Q: What is the target?

A: An extradiol dioxygenase from Betaproteobacteria, possibly just one domain of it. The site spans helices, strands and a short loop. All structures and binding effects here come from computation, not measurement.

Q: The target sequence is: MKLNHLSLPTAHPAELADFFVSYFDFVITRQKSDCSMIALTYDGFDLVIQASGAGGGSYPKDFHFGFILGDMEQVQAAHARLKLLEINKVGQIVHGGRGAQFFVTGPDGINIEIACHI

The starting binder, a nanobody, is: QVQLVESGGGLVQAGGSLRLSCAASGRTFGFGLMAWFRQAPGKEREFVAAVTFFGRTNYADSVKGRFTISRDNAKNTVFLQMNSLKPEDTAVYYCAAADRGSYITGPEDYEYWGQGTQVTVSS

The two are predicted to dock like this:
């Protein structure tokens, strides 16, 4: 069994899709002409972005998903790039017993974790 | 000011290998997309390969299985390993970069360009 997809509701489907395409290597594989649904893929993982209407709200502050990078150097490089491009809010790198991580806050308050593990 | 400098070009026998490198200077962070293009005499510049910041690759059909693109984000460097070279691979090879994007194959979408390095494959 393989976890292979996630659906994200949003009031801003095009903006959220552009966030993943521009910064996280996703590719649009399918979309409806009215942008009510946009399907993305990354390395066999499917991300479905669905319009939730104007009152859709934001994601809960503790909701997140993320990417594991190979080492600390890669985490630092990703962090420096995102900070310099001035996209959304980029958190500080936090070090702990498992390794290090930081968060990027995207459209509708979605939190994306970028991390490495020891 | 961003500068891209290619190296590793030269003369090689058909069936041989070369490794191209492109180092970026004037910026201390990685580009969203780095790529190689090539231009043979009398032809238009054509896409060869691209690699995104997180390592997703795209190749022209004519080089798939023979060429491998990779990057070192800490050193702002992109590489092209070229194996099983053919006379038709003879061209000037250009390094290119863009701050954003993925899966861009048109030369007009790249913001920064190197001066090029000559690759010559003899029979």
């Amino acid at each position: 069994m393989k976890l292979n997809h996630l659906s994200l509701p949003t009031a801003h489907p095009a903006e959220l899709a552009d966030f993943f395409v521009s910064y996280f290597d996703f590719v649009i594989t399918r979309q409806k002409s009215d942008c009510s649904m946009i399907a993305l893929t990354y390395d066999g993982f499917d991300l479905v972005i669905q319009a939730s209407g104007a009152g859709g709200g934001s994601y809960p502050k503790d909701f997140h998903f993320g990417f594991i990078l190979g080492d600390m150097e890669q985490v630092q490089a990703a962090h420096a790039r995102l900070k310099l491009l001035e996209i959304n809010k980029v958190g500080q790198i936090v070090h702990g017993g498992r390794g290090a991580q930081f968060f990027v806050t995207g459209p509708d308050g979605i939190n994306i974790e970028i991390a490495c593990h020891i | 000011q961003v500068q891209l400098v290619e190296s590793g070009g030269g003369l090689v026998q058909a069936g041989g290998s070369l490794r191209l490198s492109c180092a970026a200077s004037g910026r201390t962070f990685g580009f969203g997309l780095m790529a190689w293009f090539r231009q043979a005499p009398g032809k238009e510049r054509e896409f060869v390969a691209a690699v995104t910041f997180f390592g997703r690759t795209n190749y022209a059909d004519s080089v798939k299985g023979r060429f491998t693109i990779s990057r070192d984000n800490a050193k702002n460097t992109v590489f092209l390993q070229m194996n099983s070279l053919k006379p038709e691979d003879t061209a000037v090879y250009y390094c290119a970069a863009a701050d954003r994007g993925s899966y861009i194959t048109g030369p007009e979408d790249y913001e920064y360009w190197g001066q090029g390095t000559q690759v010559t494959v003899s029979s």

Numbering each chain sequentially, where do they meet?

A: In the binder's CDR1, Phe29 rests on target Arg81 and Leu84. CDR2 covers target Asp25 and the surface around Ala78, while CDR3 reaches target Asp18, Ser22 and Arg81. Framework Ala74 lies against target Glu73.

Q: The first step swaps binder residues in CDR2 and CDR3: F53H and R100N. Is predicted binding increased, decreased or unchanged?

A: Greatly decreased, by prediction. Phe53 lies against target Ala77, Ala78 and Arg81, while Arg100 forms a salt bridge with target Asp18 and a hydrogen bond with Ser22. The variant has no reliable pose, but histidine is more polar and asparagine is short and neutral, so either could be responsible.

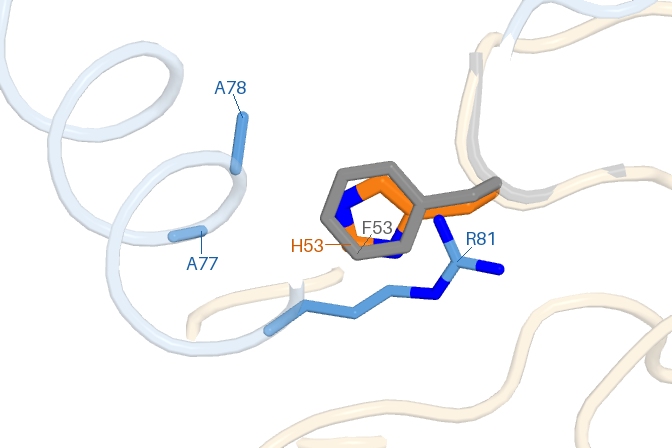
F53H, overlaid on the earlier pose near target Ala77, Ala78 and Arg81, with the old side chain gray, the new one orange and target residues blue. Here and below, any dashes link polar atoms that lie close in one sampled model; the description keeps to bonds found in a majority of the models.

Q: Relative to the start, would D99E and Y103K in CDR3 be expected to raise or lower binding?

A: Neither, most likely, so the start is retained. Asp99's backbone hydrogen bond to target Arg81 gives way to glancing contact with Arg81 and Leu85, apparently at little cost. Neither tyrosine nor lysine at 103 steadily touches the target here.

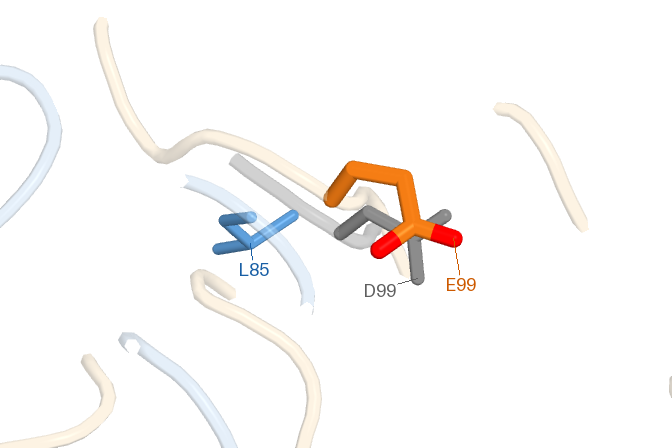
D99E beside target Leu85.

Q: How do F54H in CDR2 and D99G change predicted affinity?

A: They probably lower it sharply. Phe54 nestles among target Phe24, Asp25, Leu69 and Ala78, a largely hydrophobic patch that may suit histidine poorly. Glycine could also loosen CDR3 where its backbone bonds to target Arg81. The variant's own contacts are uncertain.

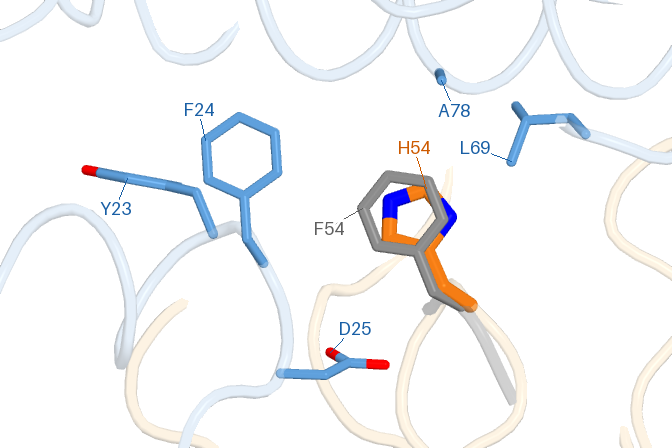
F54H, overlaid on the earlier pose among target Tyr23, Phe24, Asp25, Leu69 and Ala78.

Q: Tell me plainly whether R56N in CDR2 with G101T in CDR3 is expected to help or harm binding.

A: It is predicted to harm it. Arg56 only brushes target Asp25 and Val27, and Gly101 grazes target Ser22. Those light contacts do not explain the loss, and the variant cannot be placed with confidence.

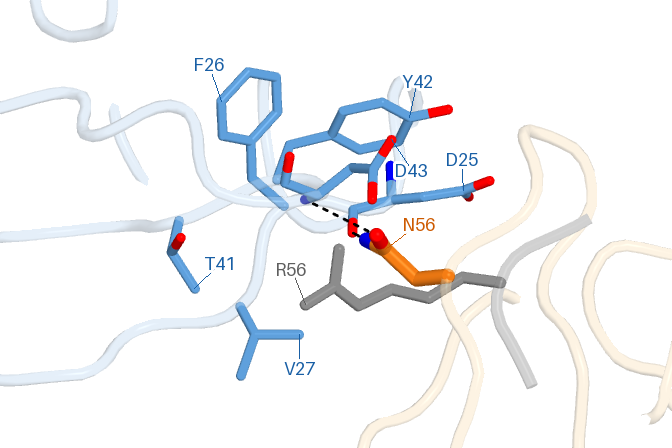
R56N near target Asp25, Val27 and Tyr42.

Q: Is a variant with F54V and D99A predicted to bind less or more avidly than the best design so far?

A: Far less avidly, as modelled, with no dependable pose. Valine is hydrophobic but may be too short to span target Phe24, Leu69 and Ala78 as the ring does. Alanine could in principle keep the backbone bond to target Arg81, though its effect cannot be separated out.

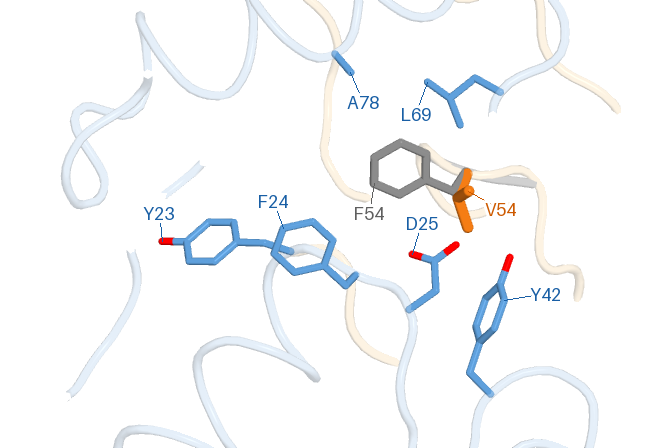
F54V, overlaid on the earlier pose near target Phe24, Tyr42, Leu69 and Ala78.

Q: Classify the computed effect on binding of D99P and S102T, both in CDR3.

A: Predicted binding decreases, and the pose is uncertain. Proline restricts the backbone, which might disturb the bond from position 99 to target Arg81. Ser102 only skims target Val21 and Phe26, so threonine's part is unclear.

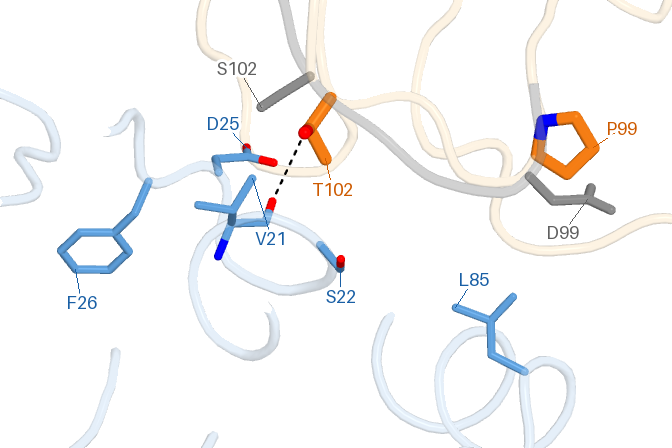
S102T and D99P with target Val21, Ser22, Asp25, Phe26 and Leu85.

Q: Would T52G and G55K in CDR2 be expected to raise or lower binding?

A: Raise it greatly, most likely, making this the best design so far. Gly52 gives up threonine's hydrogen bond and packing with target Asp25. However, position 55, previously just grazing Asp25, now makes a backbone hydrogen bond to it, as does binder Phe53. Phe54 adds a backbone bond to target Tyr42, and Phe29 reaches target Leu85. The loop may settle more closely around Asp25, though neither swap can take sole credit.

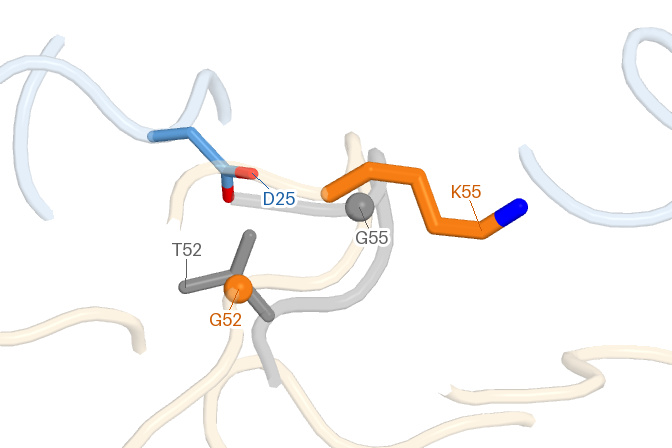
T52G and G55K around target Asp25.

Q: With those carried forward, how do T28S in CDR1 and Y103T change modelled affinity?

A: They probably raise it, and both are kept. Tyr103 by now leans on target Val27; threonine contacts both Val27 and Ile28 and hydrogen-bonds to the Ile28 backbone. A short, branched side chain with a hydroxyl seems to suit this strand. Binder position 28 grazes target Leu84 either way, so Thr103 is the likelier contributor, though it is not tested alone.

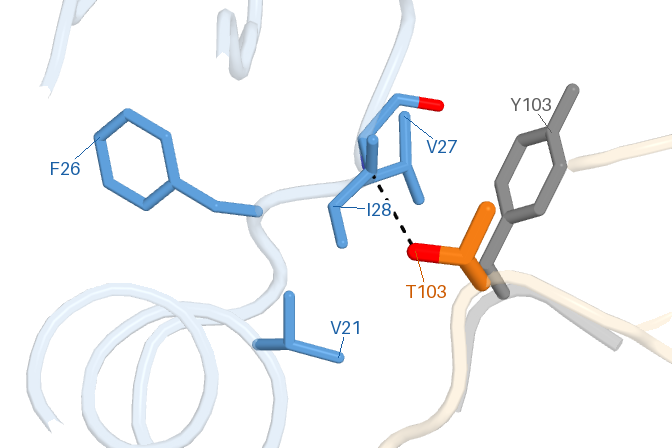
Y103T beside target Val21, Phe26, Val27 and Ile28.

Q: Do S28T and G32A in CDR1 help or harm that design?

A: They harm predicted binding badly. Restoring Thr28 leaves the faint contact with target Leu84 as it is. Gly32 sits lightly against target Asp25 and Arg81; alanine also brushes Ser22, and binder Asp99 loses its backbone bond to Arg81. Perhaps even a methyl group crowds this spot.

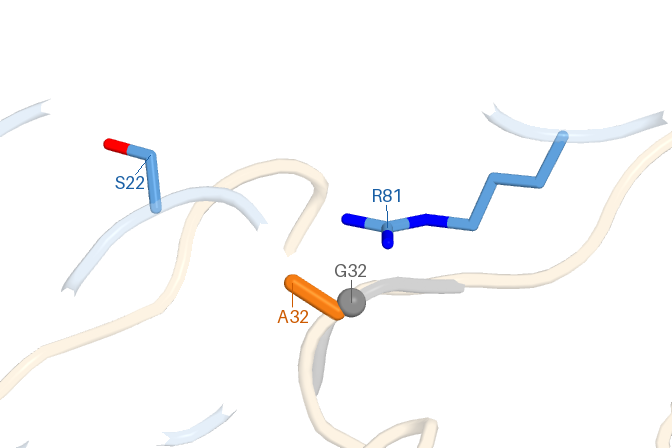
G32A near target Ser22 and Arg81.

Q: Would G32Q with F54M be expected to bind less or more avidly than the best design so far?

A: Far less avidly, by prediction, and without a trustworthy pose. Glutamine may not fit where glycine does, and flexible methionine may poorly replace a flat ring that now also rests on target Tyr42.

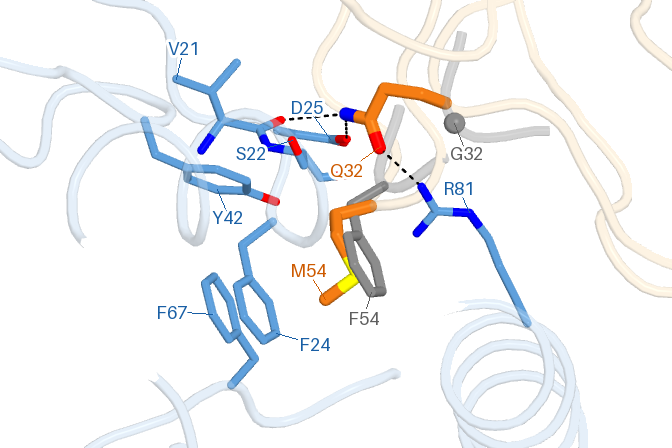
F54M and G32Q with target Ser22, Phe24, Asp25, Tyr42 and Arg81.

Q: Is predicted binding increased, decreased or unchanged by K55G and T103R?

A: Decreased, as computed. Gly55 keeps the backbone bond to target Asp25, so that bond does not need lysine. Arg103 loses threonine's hold on target Val27 and Ile28, perhaps being too long to lie there. Binder Arg100 also loses its bonds to target Asp18 and Ser22, and Phe54 its packing against target Tyr42.

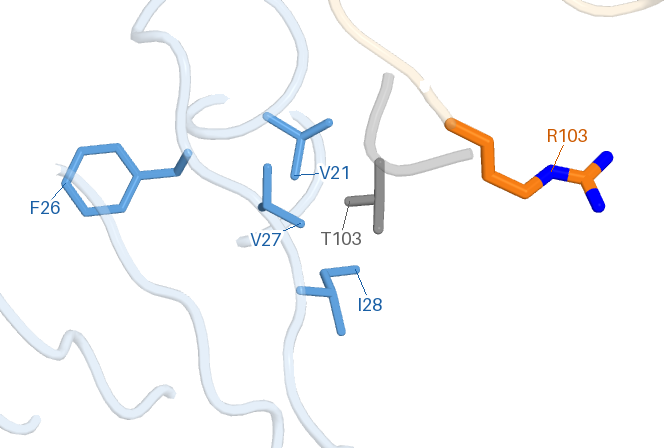
T103R beside target Val21, Phe26, Val27 and Ile28.

Q: Would F54V and D99K be expected to raise or lower binding?

A: They are predicted to lower it steeply. The new contacts are unresolved, but valine again removes the ring from the hydrophobic patch, and lysine puts a positive charge near target Arg81, which could repel it.

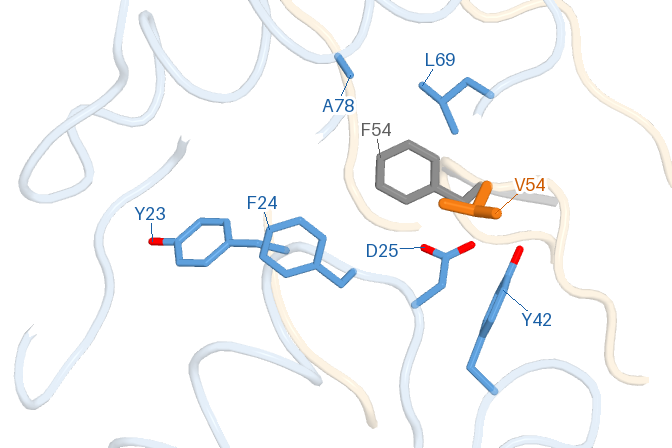
F54V, overlaid on the earlier pose among target Phe24, Asp25, Tyr42, Leu69 and Ala78.

Q: How do G32P and T103R change computed affinity?

A: They probably reduce it greatly, and no clear pose emerges. Proline may distort CDR1 near target Asp25 and Arg81, while arginine lacks the hydroxyl that threonine offers to the target's Ile28 backbone.

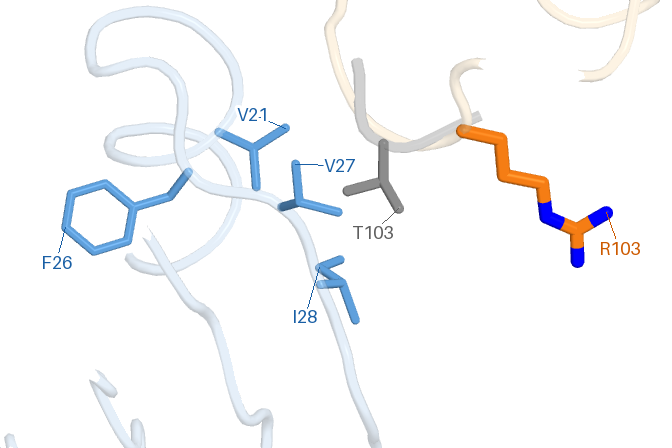
T103R with target Val21, Phe26, Val27 and Ile28.

Q: Plainly, does G32A with E111D in CDR3 help or harm?

A: It is expected to harm binding severely. Position 111 has no stable target contact before or after. Ala32 again brushes target Ser22, and binder Asp99 again loses its bond to target Arg81. The same result with a different partner swap points toward alanine. The lost bond may be just a symptom, since the D99E variant loses it with little effect.

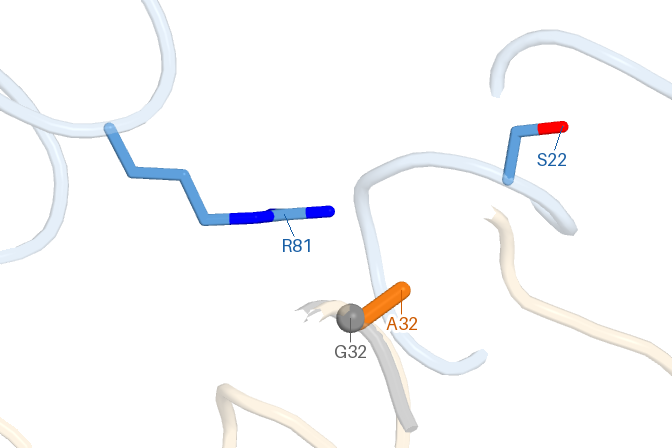
G32A beside target Ser22 and Arg81.

Q: Is a variant with G52Y and G101L expected to bind less or more avidly?

A: Far less avidly, as predicted, with its placement uncertain. Gly52 lies beside target Asp25, and Gly101 now shares a backbone-to-backbone hydrogen bond with target Ser22. Bulky side chains could block either close approach.

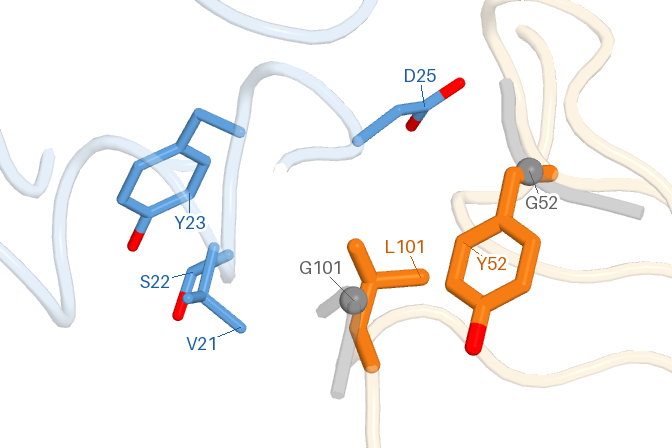
G101L and G52Y near target Val21, Ser22, Tyr23 and Asp25.

Q: Which design is best overall?

A: The one carrying T28S, T52G, G55K and Y103T. It is predicted to bind far better than the start, with a confidently modelled interface.

Its sequence is: QVQLVESGGGLVQAGGSLRLSCAASGRSFGFGLMAWFRQAPGKEREFVAAVGFFKRTNYADSVKGRFTISRDNAKNTVFLQMNSLKPEDTAVYYCAAADRGSTITGPEDYEYWGQGTQVTVSS

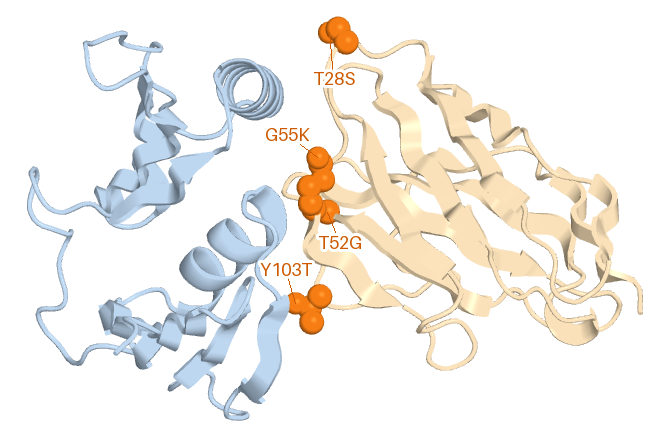
The final complex, with the target pale blue, the binder pale orange and side chains that differ from the start as orange spheres.

Q: What does this target want from a binder?

A: The predictions favor aromatic packing: binder Phe54 among target Phe24, Tyr42, Leu69 and Ala78, with Phe53 and Phe29 along the target helix from Ala77 to Leu85. They also favor backbone hydrogen bonds from binder positions 53 to 56 around target Asp25, seen with Gly52 and Lys55 together. In CDR3, they favor a long, positive Arg100 for target Asp18 and Ser22, and a compact, hydroxyl-bearing Thr103 for target Val27 and Ile28.

They disfavor replacing the binder's glycines at 32 and 101, trading its phenylalanines at 53 and 54 for polar or non-aromatic residues, and putting arginine at 103. Because every step pairs its swaps, each single-position preference remains an inference.